# Reshaping a minibinder against a HipA N-terminal subdomain

A tyrosine at the start of a helix marks this site on the target, a HipA N-terminal subdomain 1 domain-containing protein from Bacillota. Beside it, another helix presents nonpolar side chains flanked by lysines.

Target sequence: MRIWAKAIKGGKIRKQFVYEKEGKVVYSQFFTYLSEICATLDVPTPVLLKTHIFNFAKFNHVNFLPRDFVESFPYDKLVLENIF

Starting binder, 75 residues: SAETAEEIKKAALAIDAAFSLKEVKEKEGEAAAEKGLDAFVEKLRNTGKYSEEFLQEMREMAREILEEIMKEASQ

Backbone model:
């Protein structure tokens, strides 16, 4: 599996990372993926909700907006895209 | 609204089950998908990590998710 993570500001990619692991996405491991991605990007980890996991599973794409972060998030959004 | 770590874990496992069974239901039908869901739940039960209440709620959630993704796939 491969997940393309992007921190966007002003419509531009400011940070990005392709997270890669063997096998398929395991949705019960999604918080682990998210935590490792955010650590690599050096951004806070957002609060994860059921709807985020469902949207990623169903649409292969999920947005985390500034309101999803407890700490200040200096970008417009964090985007995770399943690129297989 | 706030969600607990337990509720998020339950939903994530239900998503794992539902998406793994989508192709089974499409190719082999509902009875085969139900058998697959029972096997998924039994595997989790055998870990000893989850209560019967958790497992039954997860099972029902997986059925609902599977029904929803099957309905959307037909569009």
């Amino acid at each position: 599996m491969r997940i393309w993570a992007k921190a966007i500001k002003g419509g531009k990619i400011r940070k990005q990372f392709v997270y890669e692991k063997e096998g398929k996405v395991v949705y019960s491991q999604f918080f682990t993926y998210l935590s490792e991605i955010c650590a690599t990007l050096d951004v806070p980890t957002p609060v994860l909700l059921k709807t985020h996991i469902f949207n990623f599973a169903k649409f292969n794409h999920v947005n985390f907006l500034p309101r999803d972060f407890v700490e200040s998030f200096p970008y417009d959004k964090l985007v995770l895209e399943n690129i297989f | 609204s706030a969600e607990t770590a337990e509720e998020i874990k339950k939903a994530a496992l239900a998503i794992d089950a539902a998406f793994s069974l989508k192709e089974v239901k499409e190719k082999e039908g509902e009875a085969a998908a139900e058998k697959g869901l029972d096997a998924f739940v039994e595997k989790l039960r055998n870990t000893g990590k989850y209560s019967e209440e958790f497992l039954q709620e997860m099972r029902e959630m997986a059925r609902e998710i599977l029904e929803e993704i099957m309905k959307e796939a037909s569009q």

The binder's first helix lies across target Tyr27, Ser28, Ile53 and Phe54, while its third reaches target Phe54 and Lys58. Every structure and outcome here is computed, and none is measured. Each round makes one or more swaps in the template, the best design so far.

## Round 1: I8L+I15Y

In the binder's first helix, Ile8 grazes target Leu48, Lys50 and Ile53, and Ile15 rests against target Tyr27, Ile53 and Phe54. Does I8L+I15Y gain or lose predicted affinity?

It loses predicted affinity, and the template stays. Leu8 meets target Leu48, Leu49 and Ile53, and Tyr15 extends to target Ala57, which binder Phe19 no longer reaches. The larger ring may crowd its neighbor, but either swap could be responsible.

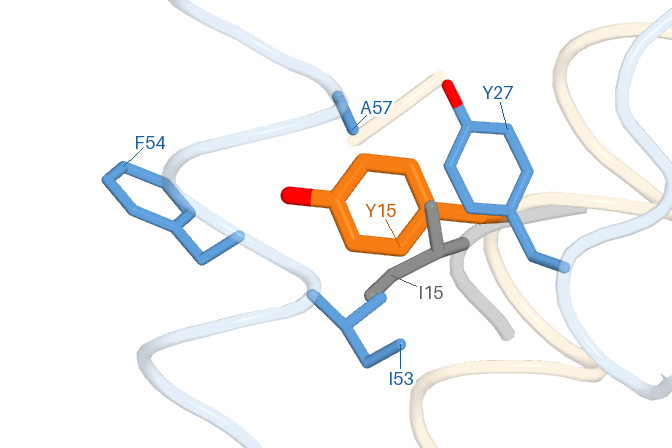
I15Y beside target Tyr27, Ile53, Phe54 and Ala57, with the old side chain gray, the new one orange and target residues blue. In every panel, a dashed line is a polar contact in that particular model; the description keeps to bonds found in a majority of the models.

## Round 2: I8V

Binder Ile8, only loosely touching target Leu48, Lys50 and Ile53, is shortened by one carbon. What is the predicted effect of I8V on binding?

Positive, and the variant becomes the template. Val8 settles against target Leu48 and Leu49, while binder Ala11, Ala12 and Ile15 pick up target Phe54, Tyr27 and Ala57, respectively. The smaller side chain probably lets the whole helix seat more snugly.

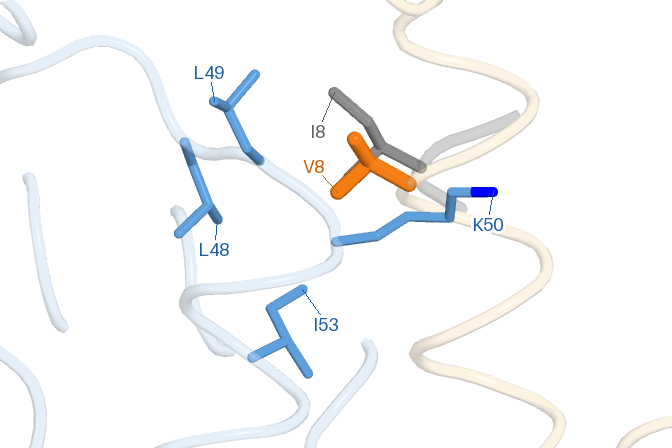
I8V beside target Leu48, Leu49, Lys50 and Ile53.

## Round 3: A12L+D16G

Binder Ala12 lies against target Tyr27. One turn along, Asp16 contacts target Val26 and Tyr27 and hydrogen-bonds to the backbone of Tyr27 and Ser28 and to the Ser28 side chain. Is A12L+D16G predicted to bind more tightly than the template?

No, predicted binding is far weaker, and the pair is dropped. No reliable bound arrangement emerges. Glycine removes the hydrogen-bonding carboxylate and leucine may be too bulky, but their effects cannot be separated.

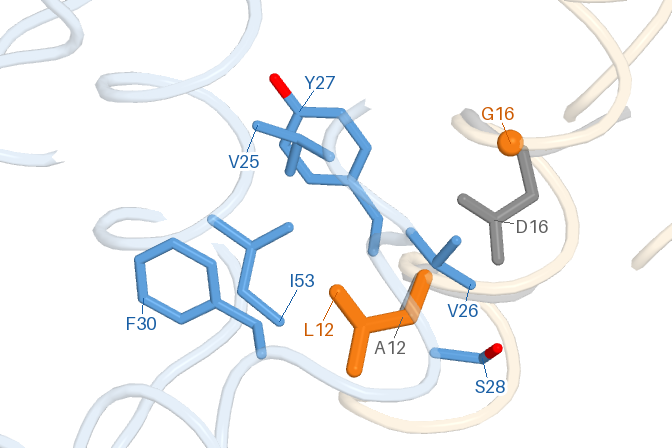
A12L+D16G laid onto the template's pose, near target Val26, Tyr27, Ser28 and Ile53.

## Round 4: E72D

In the current template, Glu72 on the binder's third helix only brushes target Lys58. Does E72D raise or lower predicted affinity?

Neither, so the template is kept. Asp72 forms a salt bridge with Lys58, while binder Ala12 loses contact with target Tyr27. A charge pair at the rim may be worth little because water competes for both partners.

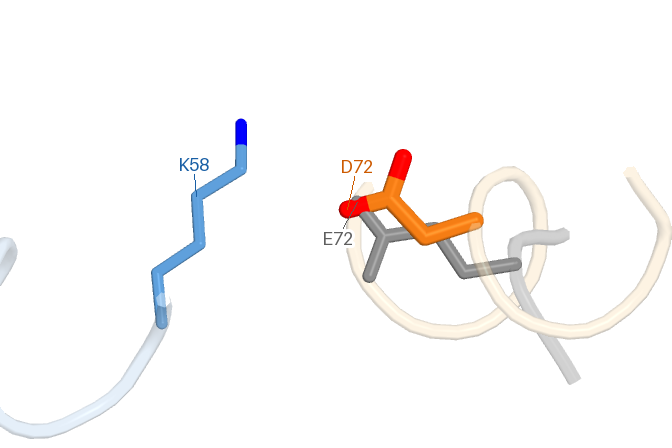
E72D beside target Lys58.

## Round 5: E72Q

The same binder glutamate, at the fringe of target Lys58, now becomes an uncharged amide. What is the computed effect of E72Q on binding?

Neutral, and Glu72 stays. Gln72 keeps a faint contact with Lys58, which suggests that a negative charge here is dispensable.

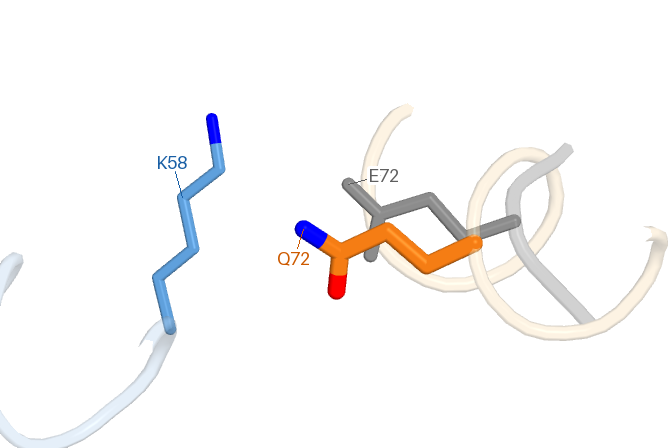
E72Q beside target Lys58.

## Round 6: F19L+E26L

Binder Phe19 leans on target Tyr27 and Ala57, while binder Glu26, farther along the first helix, has no lasting target contact. Is F19L+E26L expected to bind more tightly than the template?

Yes, predicted binding is tighter, and both swaps join I8V in the template. Leu19 keeps the Tyr27 contact and gives up Ala57, and binder Leu26 stays off the target. Leucine may fit beside the tyrosine more easily, or Leu26 may steady the binder's helix. The contacts do not settle which matters.

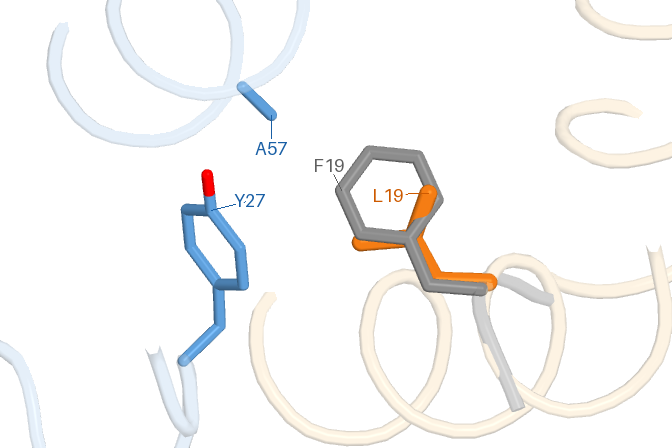
F19L beside target Tyr27 and Ala57.

## Round 7: L13H

Leu13, on the binder's first helix, sits against target Ser28. Does the L13H variant gain or lose modelled affinity?

Neither, and the swap is set aside. His13 contacts the same serine, so this position seems to accept a polar ring as readily as a nonpolar branch.

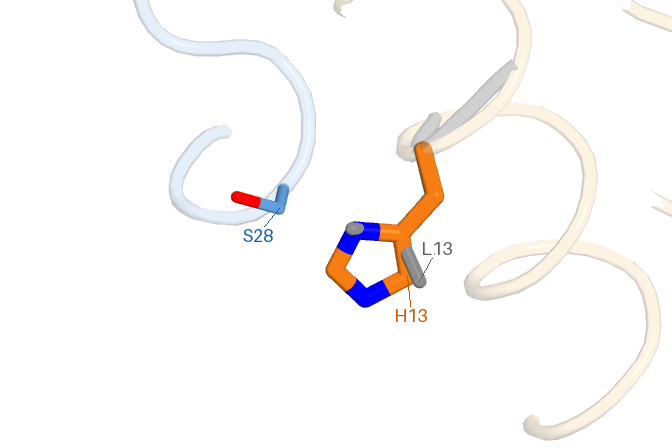
L13H beside target Ser28.

## Round 8: A12I+D16Y

Binder Ala12 touches target Tyr27, and binder Asp16 hydrogen-bonds to target Tyr27 and Ser28. What is the predicted effect of A12I+D16Y on binding?

Strongly negative, so the template stands. The variant cannot be placed on the target with confidence. Tyrosine is unlikely to reproduce aspartate's compact hydrogen bonds, and isoleucine may crowd Tyr27. Either could be enough.

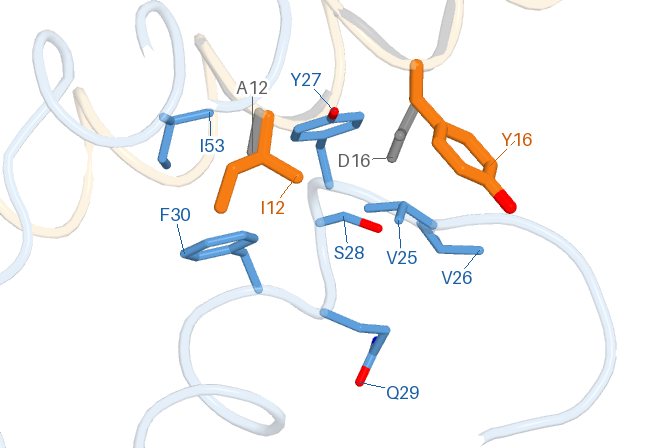
A12I+D16Y laid onto the template's pose, near target Val26, Tyr27, Ser28 and Ile53.

## Round 9: T4R

Thr4, in the binder's opening loop, makes no consistent contact with the target. Does T4R tighten predicted binding?

No, it is essentially unchanged, and Thr4 stays. Arg4 reaches target Val47 and Leu49, while the template's salt bridge from binder Glu72 to target Lys58 disappears. Pinning down a flexible side chain may cost about as much as the new contact returns.

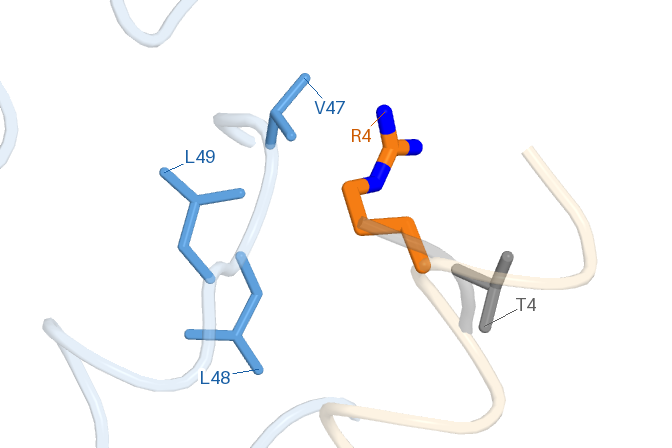
T4R beside target Val47, Leu48 and Leu49.

## Round 10: T4R+L13H

Two earlier swaps now come together, at binder Thr4, which is free of the target, and Leu13, which meets target Ser28. Does T4R+L13H gain or lose predicted affinity?

Neither, and the template carries on. Arg4 lies against target Leu49 and His13 only skims Ser28. Binder Glu7 gains a salt bridge to target Lys50, and binder Ala11 reaches target Ile53. Extra contacts evidently need not improve a design.

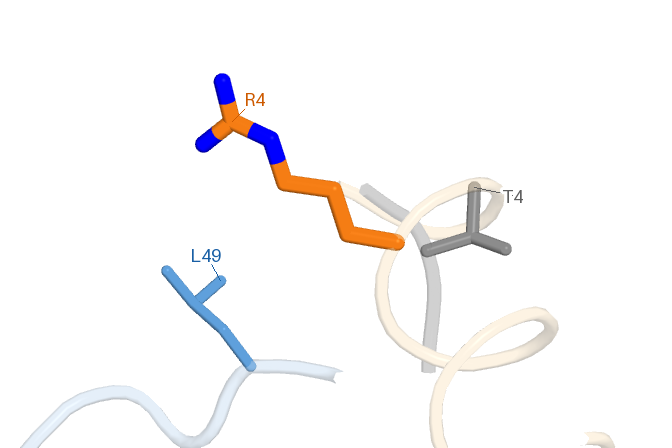
T4R beside target Leu49.

## Round 11: E7R+K9Q

Early in the binder's first helix, Glu7 and Lys9 lightly touch target Lys50 and Ser28, respectively. What is the computed effect of E7R+K9Q on binding?

Negative, and neither swap is kept. Both new side chains remain marginal contacts, but binder Ile65 loses target Phe54, and binder Glu72 loses its bridge to target Lys58. Repulsion between Arg7 and Lys50 is a plausible cause, though K9Q may contribute.

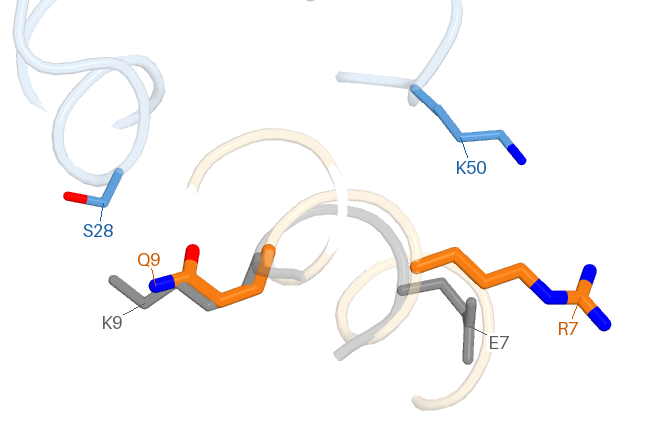
E7R+K9Q beside target Ser28 and Lys50.

## Round 12: S74A

Ser74, at the end of the binder's third helix, has no regular partner on the target. Is S74A predicted to bind more tightly than the template?

No, predicted binding is about the same, and serine stays. Ala74 also sits outside the interface, so the missing hydroxyl probably matters little.

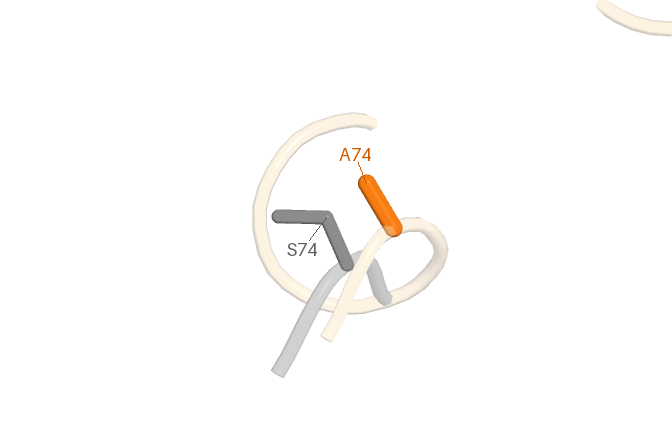
S74A, with no target residue close enough to be drawn.

## Round 13: T4R+Q56R

Neither Thr4 in the binder's opening loop nor Gln56 in its third helix holds on to the target. Does T4R+Q56R raise or lower modelled affinity?

Neither, so the pair is left behind. Arg4 again finds target Val47 and Leu49, and binder Glu7 pairs with target Lys50. Arg56 finds no partner and appears to add nothing to T4R.

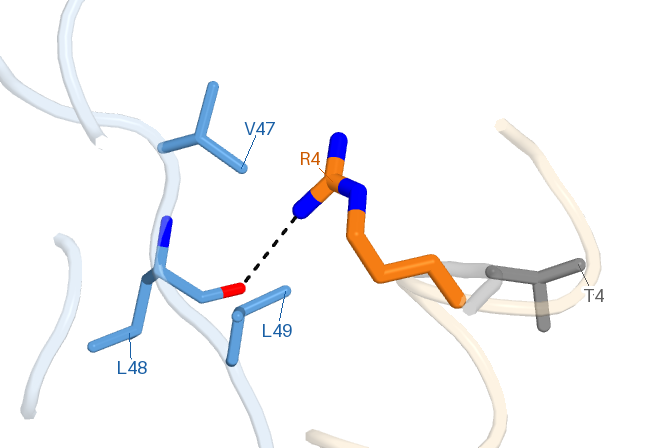
T4R beside target Val47, Leu48 and Leu49.

## Round 14: E3D+A12G

Glu3, in the binder's opening loop, lies along target Leu49 and Lys50 and hydrogen-bonds to the Lys50 backbone. Binder Ala12 touches target Tyr27. What is the predicted effect of E3D+A12G on binding?

Neutral, and the template is unchanged. Asp3 lets go of the target, Gly12 only grazes target Tyr27 and Ser28, and binder Glu7 bridges to Lys50. Either the lost contacts are worth little or the new bridge offsets them.

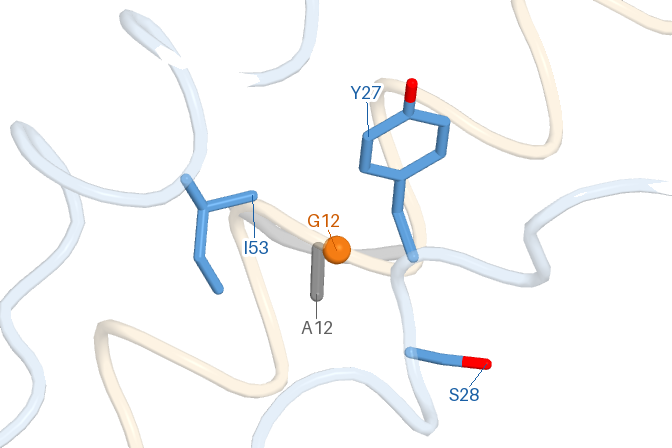
A12G beside target Tyr27, Ser28 and Ile53.

## Round 15: S1L+I15A

Binder Ser1, at the chain's tip, brushes target Leu49, and binder Ile15 nestles among target Tyr27, Ile53, Phe54 and Ala57. Is S1L+I15A expected to bind more tightly than the template?

No, predicted binding is weaker, and both swaps are dropped. Leu1 has no stable contact, and Ala15 keeps only Tyr27. Other contacts shift, with binder Met61 reaching Phe54 and binder Leu13 leaving target Ser28. Alanine probably underfills the nonpolar patch, although it is not tested alone.

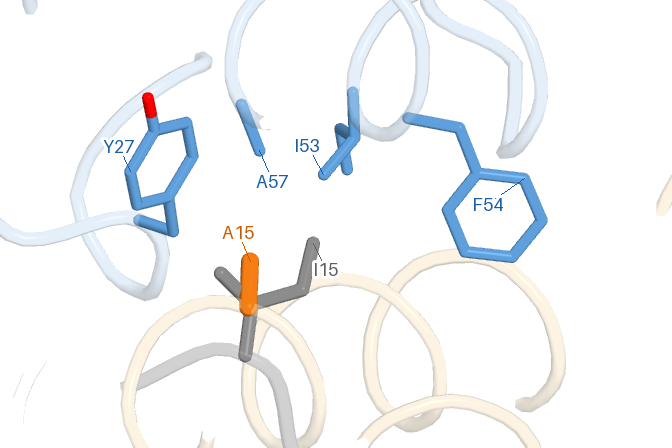
I15A beside target Tyr27, Ile53, Phe54 and Ala57.

## Round 16: D16E

Binder Asp16, which contacts target Val26 and hydrogen-bonds to target Tyr27 and Ser28, grows by one carbon and keeps its charge. Does D16E gain or lose predicted affinity?

It loses a great deal, and Asp16 stays. Glu16 still bonds to Ser28 but gives up Val26 and Tyr27, including the backbone bond. Binder Ala11 and Ile15 also lose target Phe54 and Ala57, respectively. Backbone NH groups at the start of a helix welcome a carboxylate, and aspartate seems to have just the reach to cap them without displacing the binder.

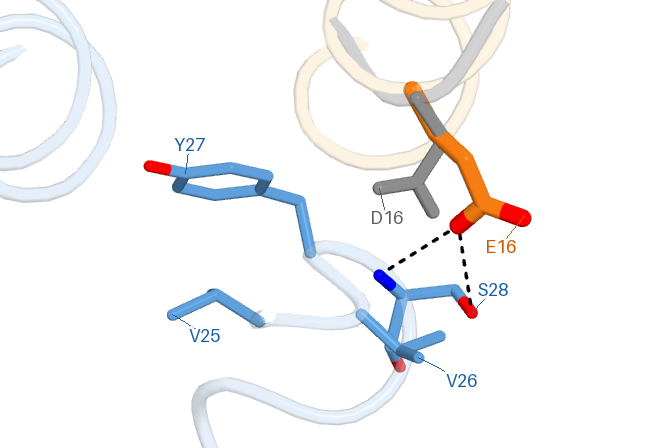
D16E beside target Val25, Val26, Tyr27 and Ser28.

## Round 17: E7K

Binder Glu7, in glancing contact with target Lys50, has its charge reversed. What is the modelled effect of E7K on binding?

Negative, so glutamate remains. Lys7 is just as loosely engaged, and the bridge from binder Glu72 to target Lys58 is lost. That bridge also vanishes in round 9 without penalty, so repulsion near Lys50 is the likelier reason, consistent with round 11.

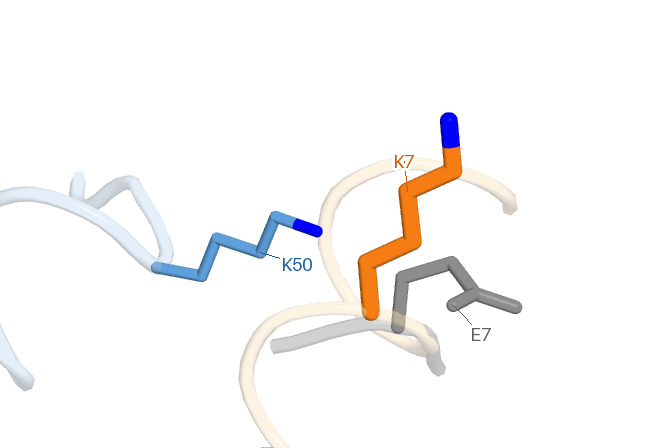
E7K beside target Lys50.

## Round 18: L13T

Binder Leu13, resting on target Ser28, becomes smaller and more polar. Does L13T tighten predicted binding?

No, it hardly changes, and the template holds. Thr13 scarcely reaches Ser28. As with histidine, the result suggests that little depends on having leucine here.

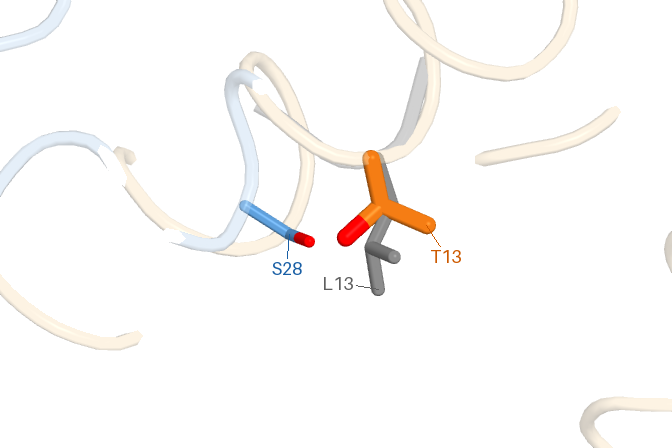
L13T beside target Ser28.

## Round 19: E7D+I15N

Binder Glu7 skims target Lys50, while binder Ile15 contacts target Tyr27, Ile53, Phe54 and Ala57. Does E7D+I15N gain or lose computed affinity?

It loses heavily, and the pair is discarded. Asp7 keeps the charge and the faint contact, but Asn15 retains only Tyr27, and binder Met61 replaces binder Ile65 against Phe54. A polar amide on a nonpolar patch is the likely problem, though a share for E7D cannot be excluded.

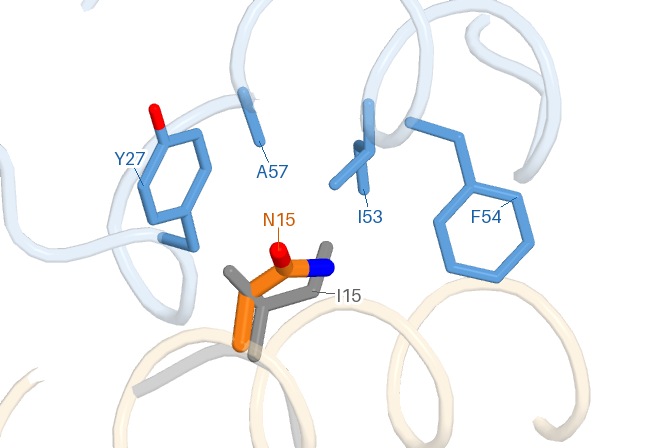
I15N beside target Tyr27, Ile53, Phe54 and Ala57.

## The design with I8V+F19L+E26L

The best design carries the swaps from rounds 2 and 6. It is predicted to bind far better than the start, and its interface is modelled with confidence.

Final sequence: SAETAEEVKKAALAIDAALSLKEVKLKEGEAAAEKGLDAFVEKLRNTGKYSEEFLQEMREMAREILEEIMKEASQ

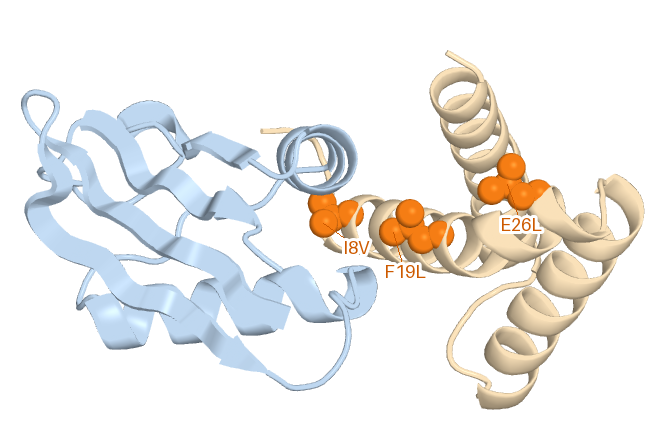
The whole final complex, with the target pale blue, the binder pale orange and the side chains changed by I8V+F19L+E26L as orange spheres.

## What this target wants from a binder

The predictions favor an interface carried by the binder's first helix. Aspartate at binder position 16 caps the target helix at Tyr27 and Ser28, and even glutamate is a poor substitute. Position 15 appears to need a medium-sized nonpolar side chain, such as isoleucine, against target Tyr27, Ile53, Phe54 and Ala57. Variants with tyrosine, alanine or asparagine there all fare worse, though each carries a second swap.

Around these anchors, the predictions favor valine at binder position 8, against target Leu48 and Leu49, and leucines at positions 19 and 26, tested only together. Position 12 is safest small, although bulky residues there are tried only alongside the loss of Asp16. The swaps tried at binder positions 3, 4, 13, 56, 72 and 74 make little difference. For predicted affinity, the changes to avoid are replacing Asp16, making position 15 small or polar, and putting a positive charge at position 7 beside target Lys50.